The target is a bacterial multi-ubiquitin domain-containing protein.

Target sequence: MNDHKITILINQTPYHFEQDTLSPQNFRDAVHAPGEYEVWQILKSPDPEGQLPKDDLQVTSEVLIKSGQHYRVVPPGTFGGTDGV

Starting nanobody, numbered sequentially along the chain: QVKLEESGGGLVQAGGSLRLSCAASERPSDDDLTAWFRQAPGAEREFVAVIISDDDETYYADSVKGRFTISRDNAKVTVYLQMNNLKREDTAVYFCAVIVHRKVGGSDRFDVYWGQGTQVTVSS

Structure prediction before any mutation:
Amino acid sequence: MNDHKITILINQTPYHFEQDTLSPQNFRDAVHAPGEYEVWQILKSPDPEGQLPKDDLQVTSEVLIKSGQHYRVVPPGTFGGTDGV
Amino acid sequence: QVKLEESGGGLVQAGGSLRLSCAASERPSDDDLTAWFRQAPGAEREFVAVIISDDDETYYADSVKGRFTISRDNAKVTVYLQMNNLKREDTAVYFCAVIVHRKVGGSDRFDVYWGQGTQVTVSS
């Protein structure tokens, strides 16, 4: 019987979910991150030295997840999407 | 809590094969994942492979797909990583981990338990 599990990478670690949609807080909860941490989807533009993501998207609302996607949950200011907001 | 012991690492020539084992001190639950990671010198630890159920749901990093196979022996609480056609870039310390799924207040949370790592060195 096929499971409807979706396996994504968050901070290089695989996690599986039985739901298709995650909020930013769902990502933070999964990895025990404080509420000020930012959630980013890593889109095939690798982050070679932990510098600013080139094509990555900050996740600020619910997103549809699919197996094989890569995300990061990081302290504010780690990725350069927002300056000291 | 759960303790993990990796074995099977070593020195191998390019094109060769190795089989890594990860023995758990207790059987992981049905909702837990067991995964292999690796870390080359000067690099960030990277995901290699994960097994979710016995033989139906596995995922691999693109760099190892088709060459590495993760499998599990439920009778022994052991997860294996069969590594074929090894390349120099596969040289790393390989870690196994169990990702434990927890429900806390209706939220999904996960705790990760790591093994000590086993060195794999691929020579030319």

None of these binders has been made or tested, so every structure and effect on binding is a prediction.

## I99F

What does I99F do in the binder's CDR3?

The variant ranks far lower than the starting design. I99 packs against the target's strand residues T13, P14 and Y15, whereas phenylalanine yields no reliable pose. Its ring may fit this space poorly.

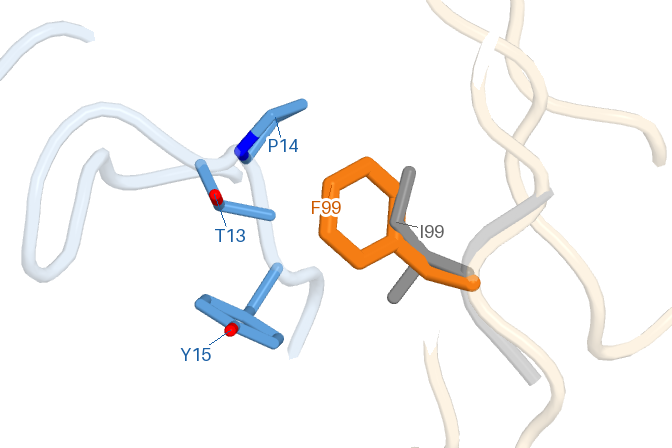
I99F beside target T13, P14 and Y15, with the variant overlaid on the earlier pose, the old side chain gray, the new one orange and the target blue. Throughout, dashed lines are the polar contacts of just the one model drawn; the text goes by what most predictions agree on, which may be fewer bonds.

## I99W

How does I99W fare?

It too falls far below the starting design, still the running best. Isoleucine's packing on target T13, P14 and Y15 gives way to an uncertain placement, suggesting little room for aromatic bulk.

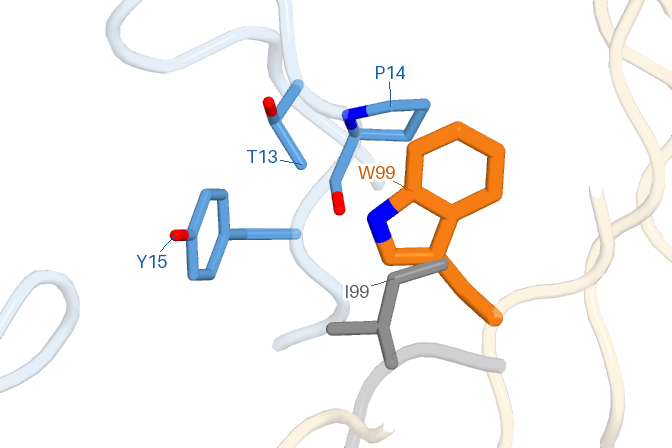
I99W with target T13, P14 and Y15.

## D108T

What follows from D108T in CDR3?

The design ranks lower. D108 rests against the target's F17, and with threonine the complex cannot be modelled confidently. That contact alone does not explain the preference for aspartate.

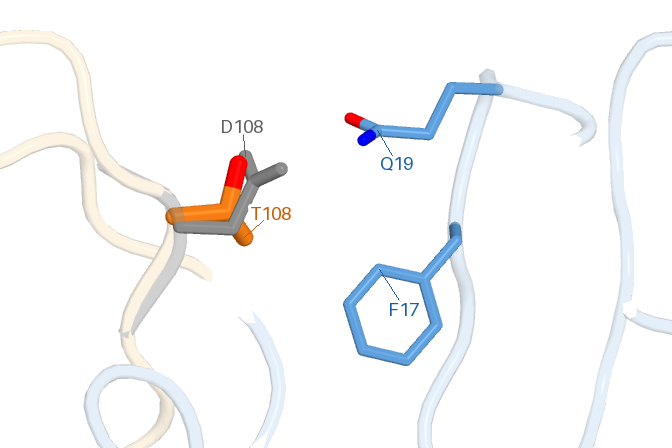
D108T with target F17 and Q19.

## F110Q

What is the effect of F110Q, also in CDR3?

The ranking drops steeply. F110 packs on target Y15, H16, F17 and A30, while its backbone hydrogen-bonds to the backbone of A30 and to H32. Glutamine gives no dependable pose, probably because a flexible polar side chain cannot replace the ring between the target's strand and helix.

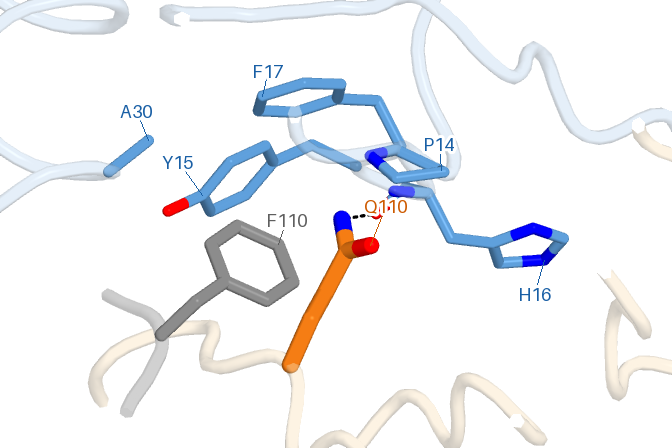
F110Q with target P14, Y15, H16, F17 and A30.

## F110I

Where does F110I land?

Far lower than the running best. Isoleucine is hydrophobic, yet the model cannot settle on a pose. The surface formed by target Y15, H16, F17 and A30 seems to need phenylalanine's flat shape as well.

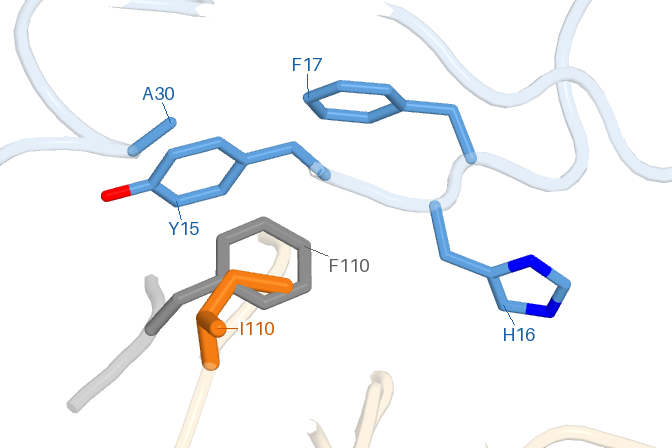
F110I with target Y15, H16, F17 and A30.

## I52V and E57L

What happens when CDR2 takes I52V and E57L together?

The variant ranks about level with the running best, and neither edit is kept. Valine grazes target T7 and H16 as isoleucine does, and L57 gives up glutamate's faint touch on target K5. Little changes at the interface.

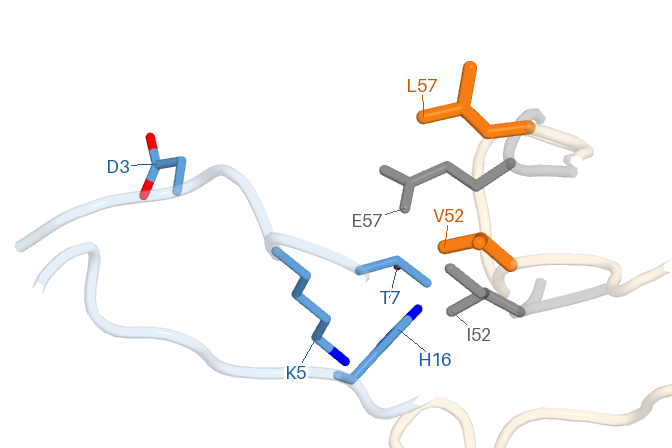
I52V and E57L with target D3, K5, T7 and H16.

## F110Y

How does F110Y compare?

It ranks lower, though less severely than glutamine or isoleucine. The packing on target Y15, H16, F17 and A30 again gives way to an unreliable pose. Keeping the ring probably limits the damage, while the added hydroxyl may be hard to accommodate.

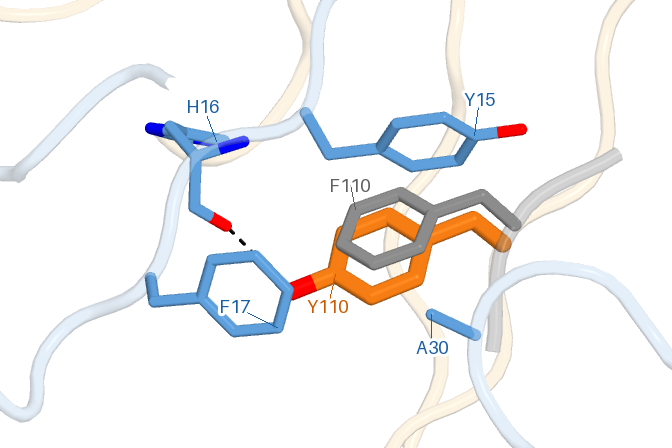
F110Y with target Y15, H16, F17 and A30.

## I99V

What comes of I99V?

A lower ranking. Valine, one carbon smaller, gives no trustworthy pose and may underfill the space against target T13, P14 and Y15. With the aromatics faring worse still, isoleucine appears closely matched to this spot.

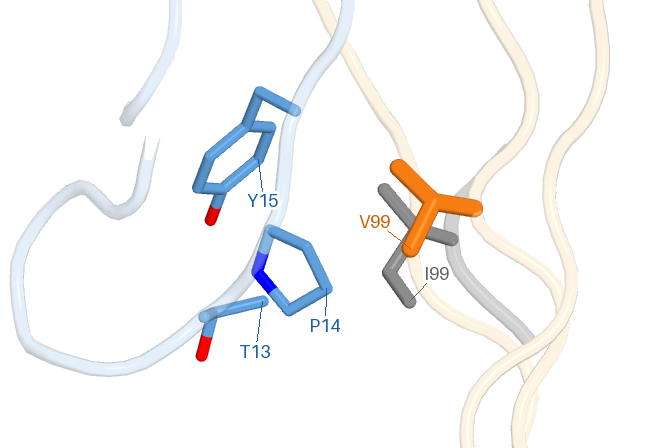
I99V with target T13, P14 and Y15.

## L33M

What does L33M do in CDR1?

This variant ranks higher and becomes the running best. Methionine packs on the same target residues as leucine: P14, Y15 and H16. Its longer, unbranched chain may follow the strand more closely, though the unchanged partners leave that uncertain.

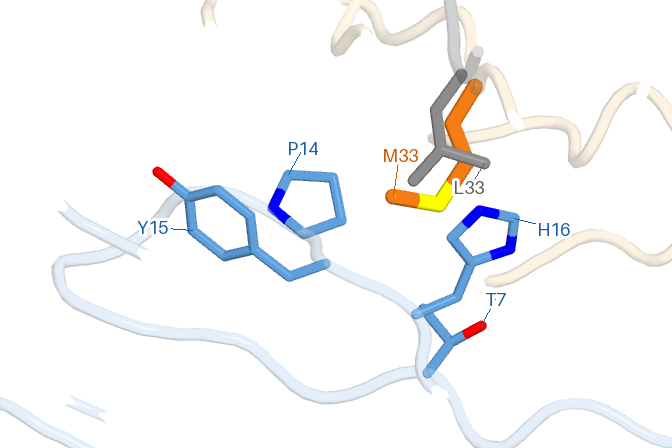
L33M with target T7, P14, Y15 and H16.

## E57T

How does E57T fare in CDR2?

It lifts the design higher in the ranking and is carried forward with M33. Neither glutamate nor threonine holds a lasting contact with the target here, so the contacts do not explain the gain.

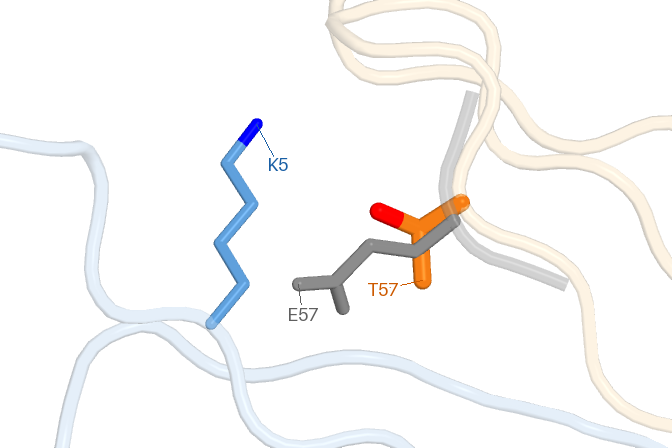
E57T with target K5.

## I52L and R109I

What about I52L in CDR2 with R109I in CDR3?

The ranking is essentially unchanged, and both are left behind. L52 brushes target K5 and T7, where isoleucine brushes T7 and H16. I109 packs on target H32 just as arginine does, so that contact needs no positive charge.

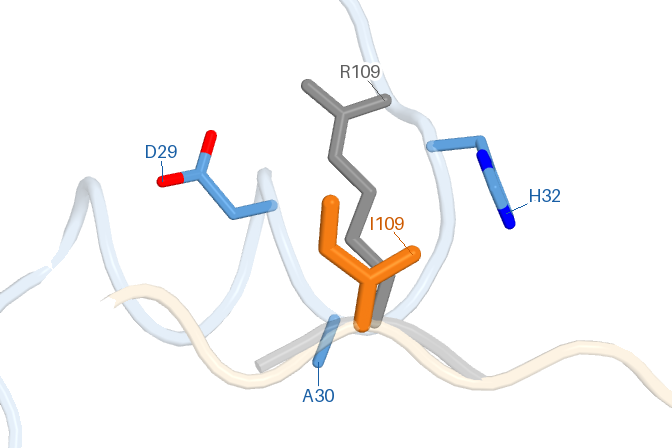
R109I with target D29, A30 and H32.

## S107N and F110Q

Where do S107N and F110Q together leave the design?

Much lower, and without a convincing pose. In the running best, S107 hydrogen-bonds to and packs on D29 in the target's helix, and F110 lies against target Y15, H16, F17 and A30. F110Q alone causes a large drop in the starting design, so the asparagine cannot be judged separately.

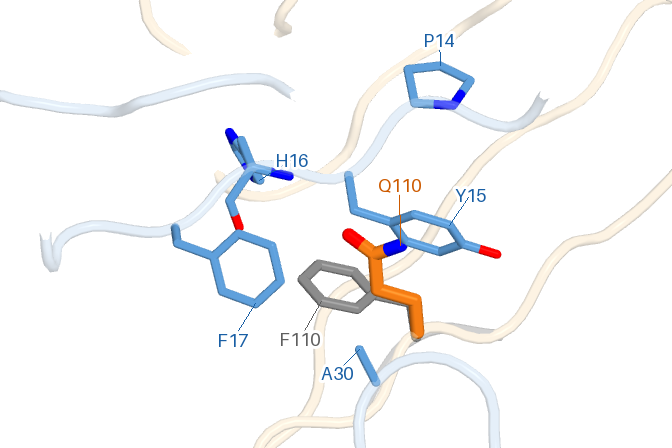
F110Q with target P14, Y15, H16, F17 and A30, the variant overlaid on the earlier pose.

## H101K

What does H101K bring to CDR3?

The variant ranks higher and takes over as the running best. H101 has no stable target contact, while lysine packs on target H16 and hydrogen-bonds to its backbone. The longer, flexible side chain probably supplies reach that histidine lacks.

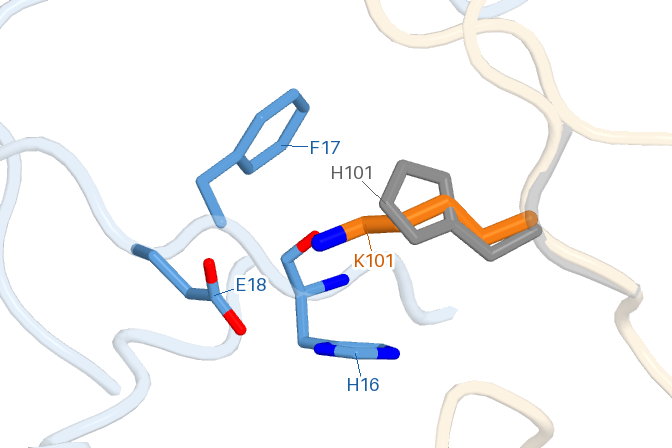
H101K with target H16, F17 and E18.

## R109I

What does R109I do on its own?

It ranks roughly the same and is not adopted. In this running best, R109 forms a salt bridge with target D29 and packs on target H32, whereas isoleucine packs on both. The extra packing may offset the lost charge pair, or that pair may contribute little.

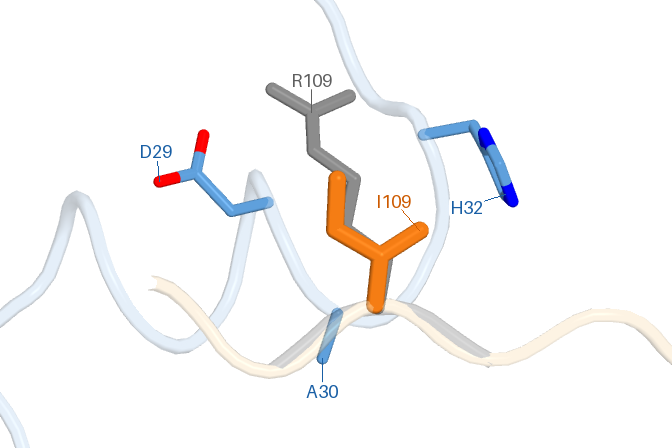
R109I with target D29, A30 and H32.

## Y59S

How does the design respond to Y59S in CDR2?

It ranks far lower. Y59 packs on target T7 and S67 and hydrogen-bonds to S67, while serine keeps no consistent contact. Elsewhere, the binder's I52 gains packing on target H16 and its K101 loses it. Serine is probably too short to support this side of the interface.

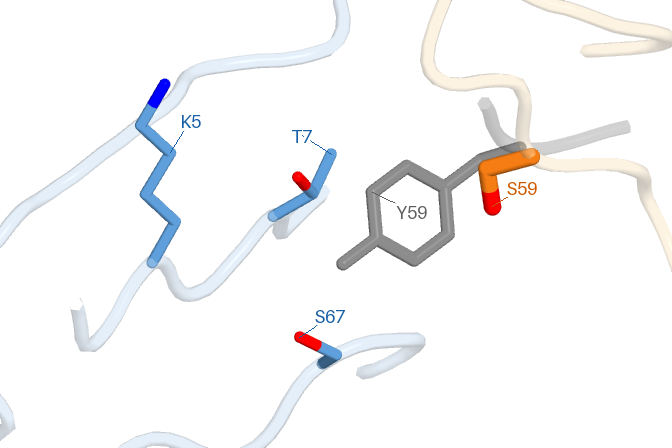
Y59S with target K5, T7 and S67.

## I52D and Y59L

What results from pairing I52D with Y59L in CDR2?

The pair ranks higher, and both edits join the running best. I52 only packs on K5 in a target loop, but aspartate forms a salt bridge with that lysine and hydrogen-bonds to target H16. L59 exchanges tyrosine's contacts with target T7 and S67 for packing on target G68.

An acid suits a nearby lysine, and leucine retains bulk that serine lacks. Neither edit is tried alone, however, so the gain belongs to the pair.

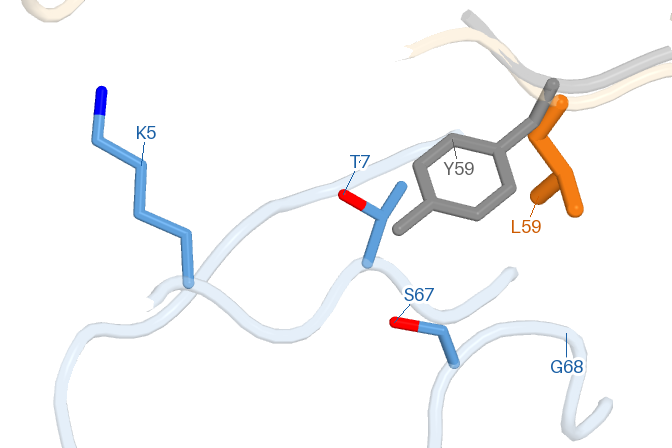
Y59L with target K5, T7, S67 and G68.

## D32W

What is the effect of D32W in CDR1?

The ranking holds about steady, and D32 stays. Both side chains only skim target H16, so the large ring finds little to pack against.

Nearby bonds shuffle in apparent balance. The binder's D30 loses its backbone hydrogen bond to target K5, its D31 bonds to target H16 by side chain instead of backbone, and its D108 gains a backbone bond with target A30.

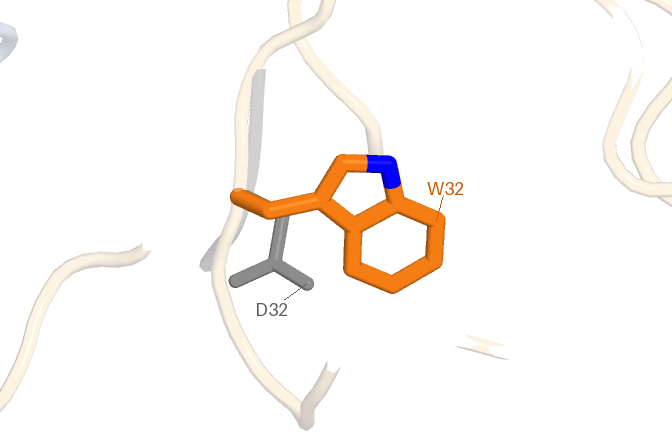
D32W, with no target residue near enough to be drawn.

## D30I and V50I

How do D30I in CDR1 and V50I in CDR2 fare together?

They rank far below the running best. D30's backbone hydrogen bond to target K5 disappears, and I30 makes no lasting contact. I50 packs on target P14 as valine does, but the binder's M33 loses its packing there. A shifted CDR1 or crowding around the proline could be responsible, and the two edits cannot be separated.

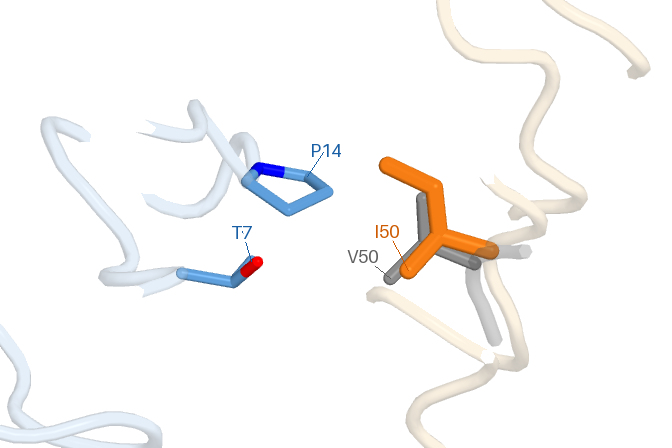
V50I with target T7 and P14.

## D31L

What does D31L do in CDR1?

The design ranks much lower. D31 sits near the like-charged target E18, but its backbone hydrogen-bonds to target H16. Leucine removes the charge and makes no steady contact at all.

The binder's D30 also loses its bond to target K5, and its K101 stops packing on target H16. New contacts with H16 from the binder's D32 and D52 do not compensate. Aspartate may help hold CDR1 in a shape that presents its backbone to the target.

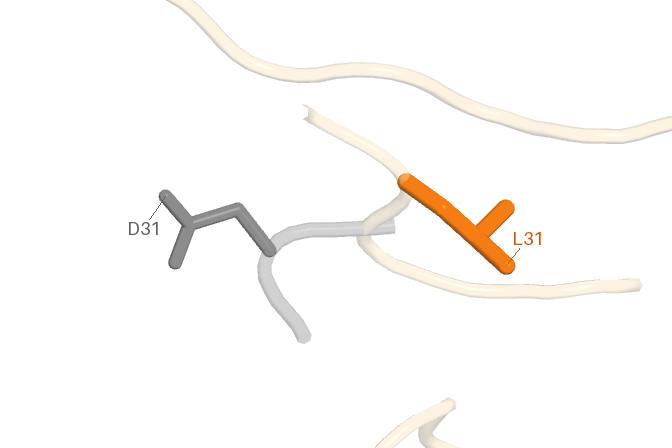
D31L, with the old binder overlaid on the new pose and no target residue near enough to be drawn.

## What the target wants

The best design overall carries L33M, I52D, E57T, Y59L and H101K. It ranks far higher than the start, and its interface is predicted with confidence.

Final sequence: QVKLEESGGGLVQAGGSLRLSCAASERPSDDDMTAWFRQAPGAEREFVAVIDSDDDTTLYADSVKGRFTISRDNAKVTVYLQMNNLKREDTAVYFCAVIVKRKVGGSDRFDVYWGQGTQVTVSS

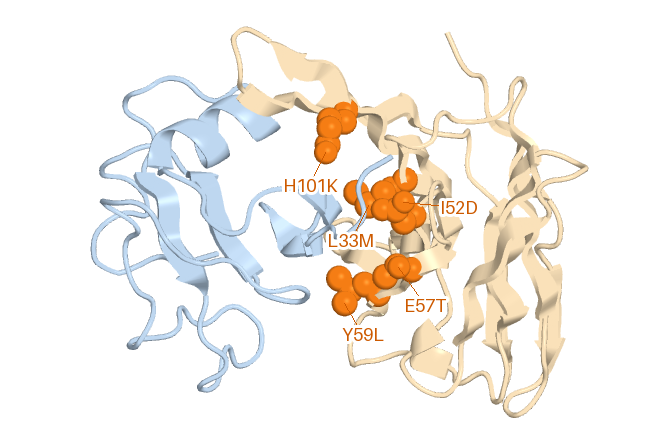
The whole final complex, with the target pale blue, the binder pale orange and the side chains that differ from the start as orange spheres.

The predictions favor closely fitted hydrophobic side chains along the target's T13 to F17 strand. On the binder, that means phenylalanine at 110, isoleucine at 99 and methionine at 33, with V50 and the framework's F37 and F47 gathered around target P14.

Around this core, they favor polar groups with suitable partners: lysine at binder position 101 reaching target H16, and aspartate at 52 joining the binder's D54 in salt bridges to target K5. D52 is supported only in combination with L59. The binder's D30 and D31 hold backbone bonds to target K5 and H16, while its S107 and D111 hydrogen-bond to target D29 and H32. Threonine is preferred to glutamate at binder position 57 for reasons the contacts do not show, and positions 32 and 109 tolerate the replacements tried.

The predictions argue against resizing the binder's I99, replacing its F110 even with tyrosine, shrinking position 59 to serine, and making D108T or the D30I and V50I pair. They also favor keeping D31, despite the like charge beside it.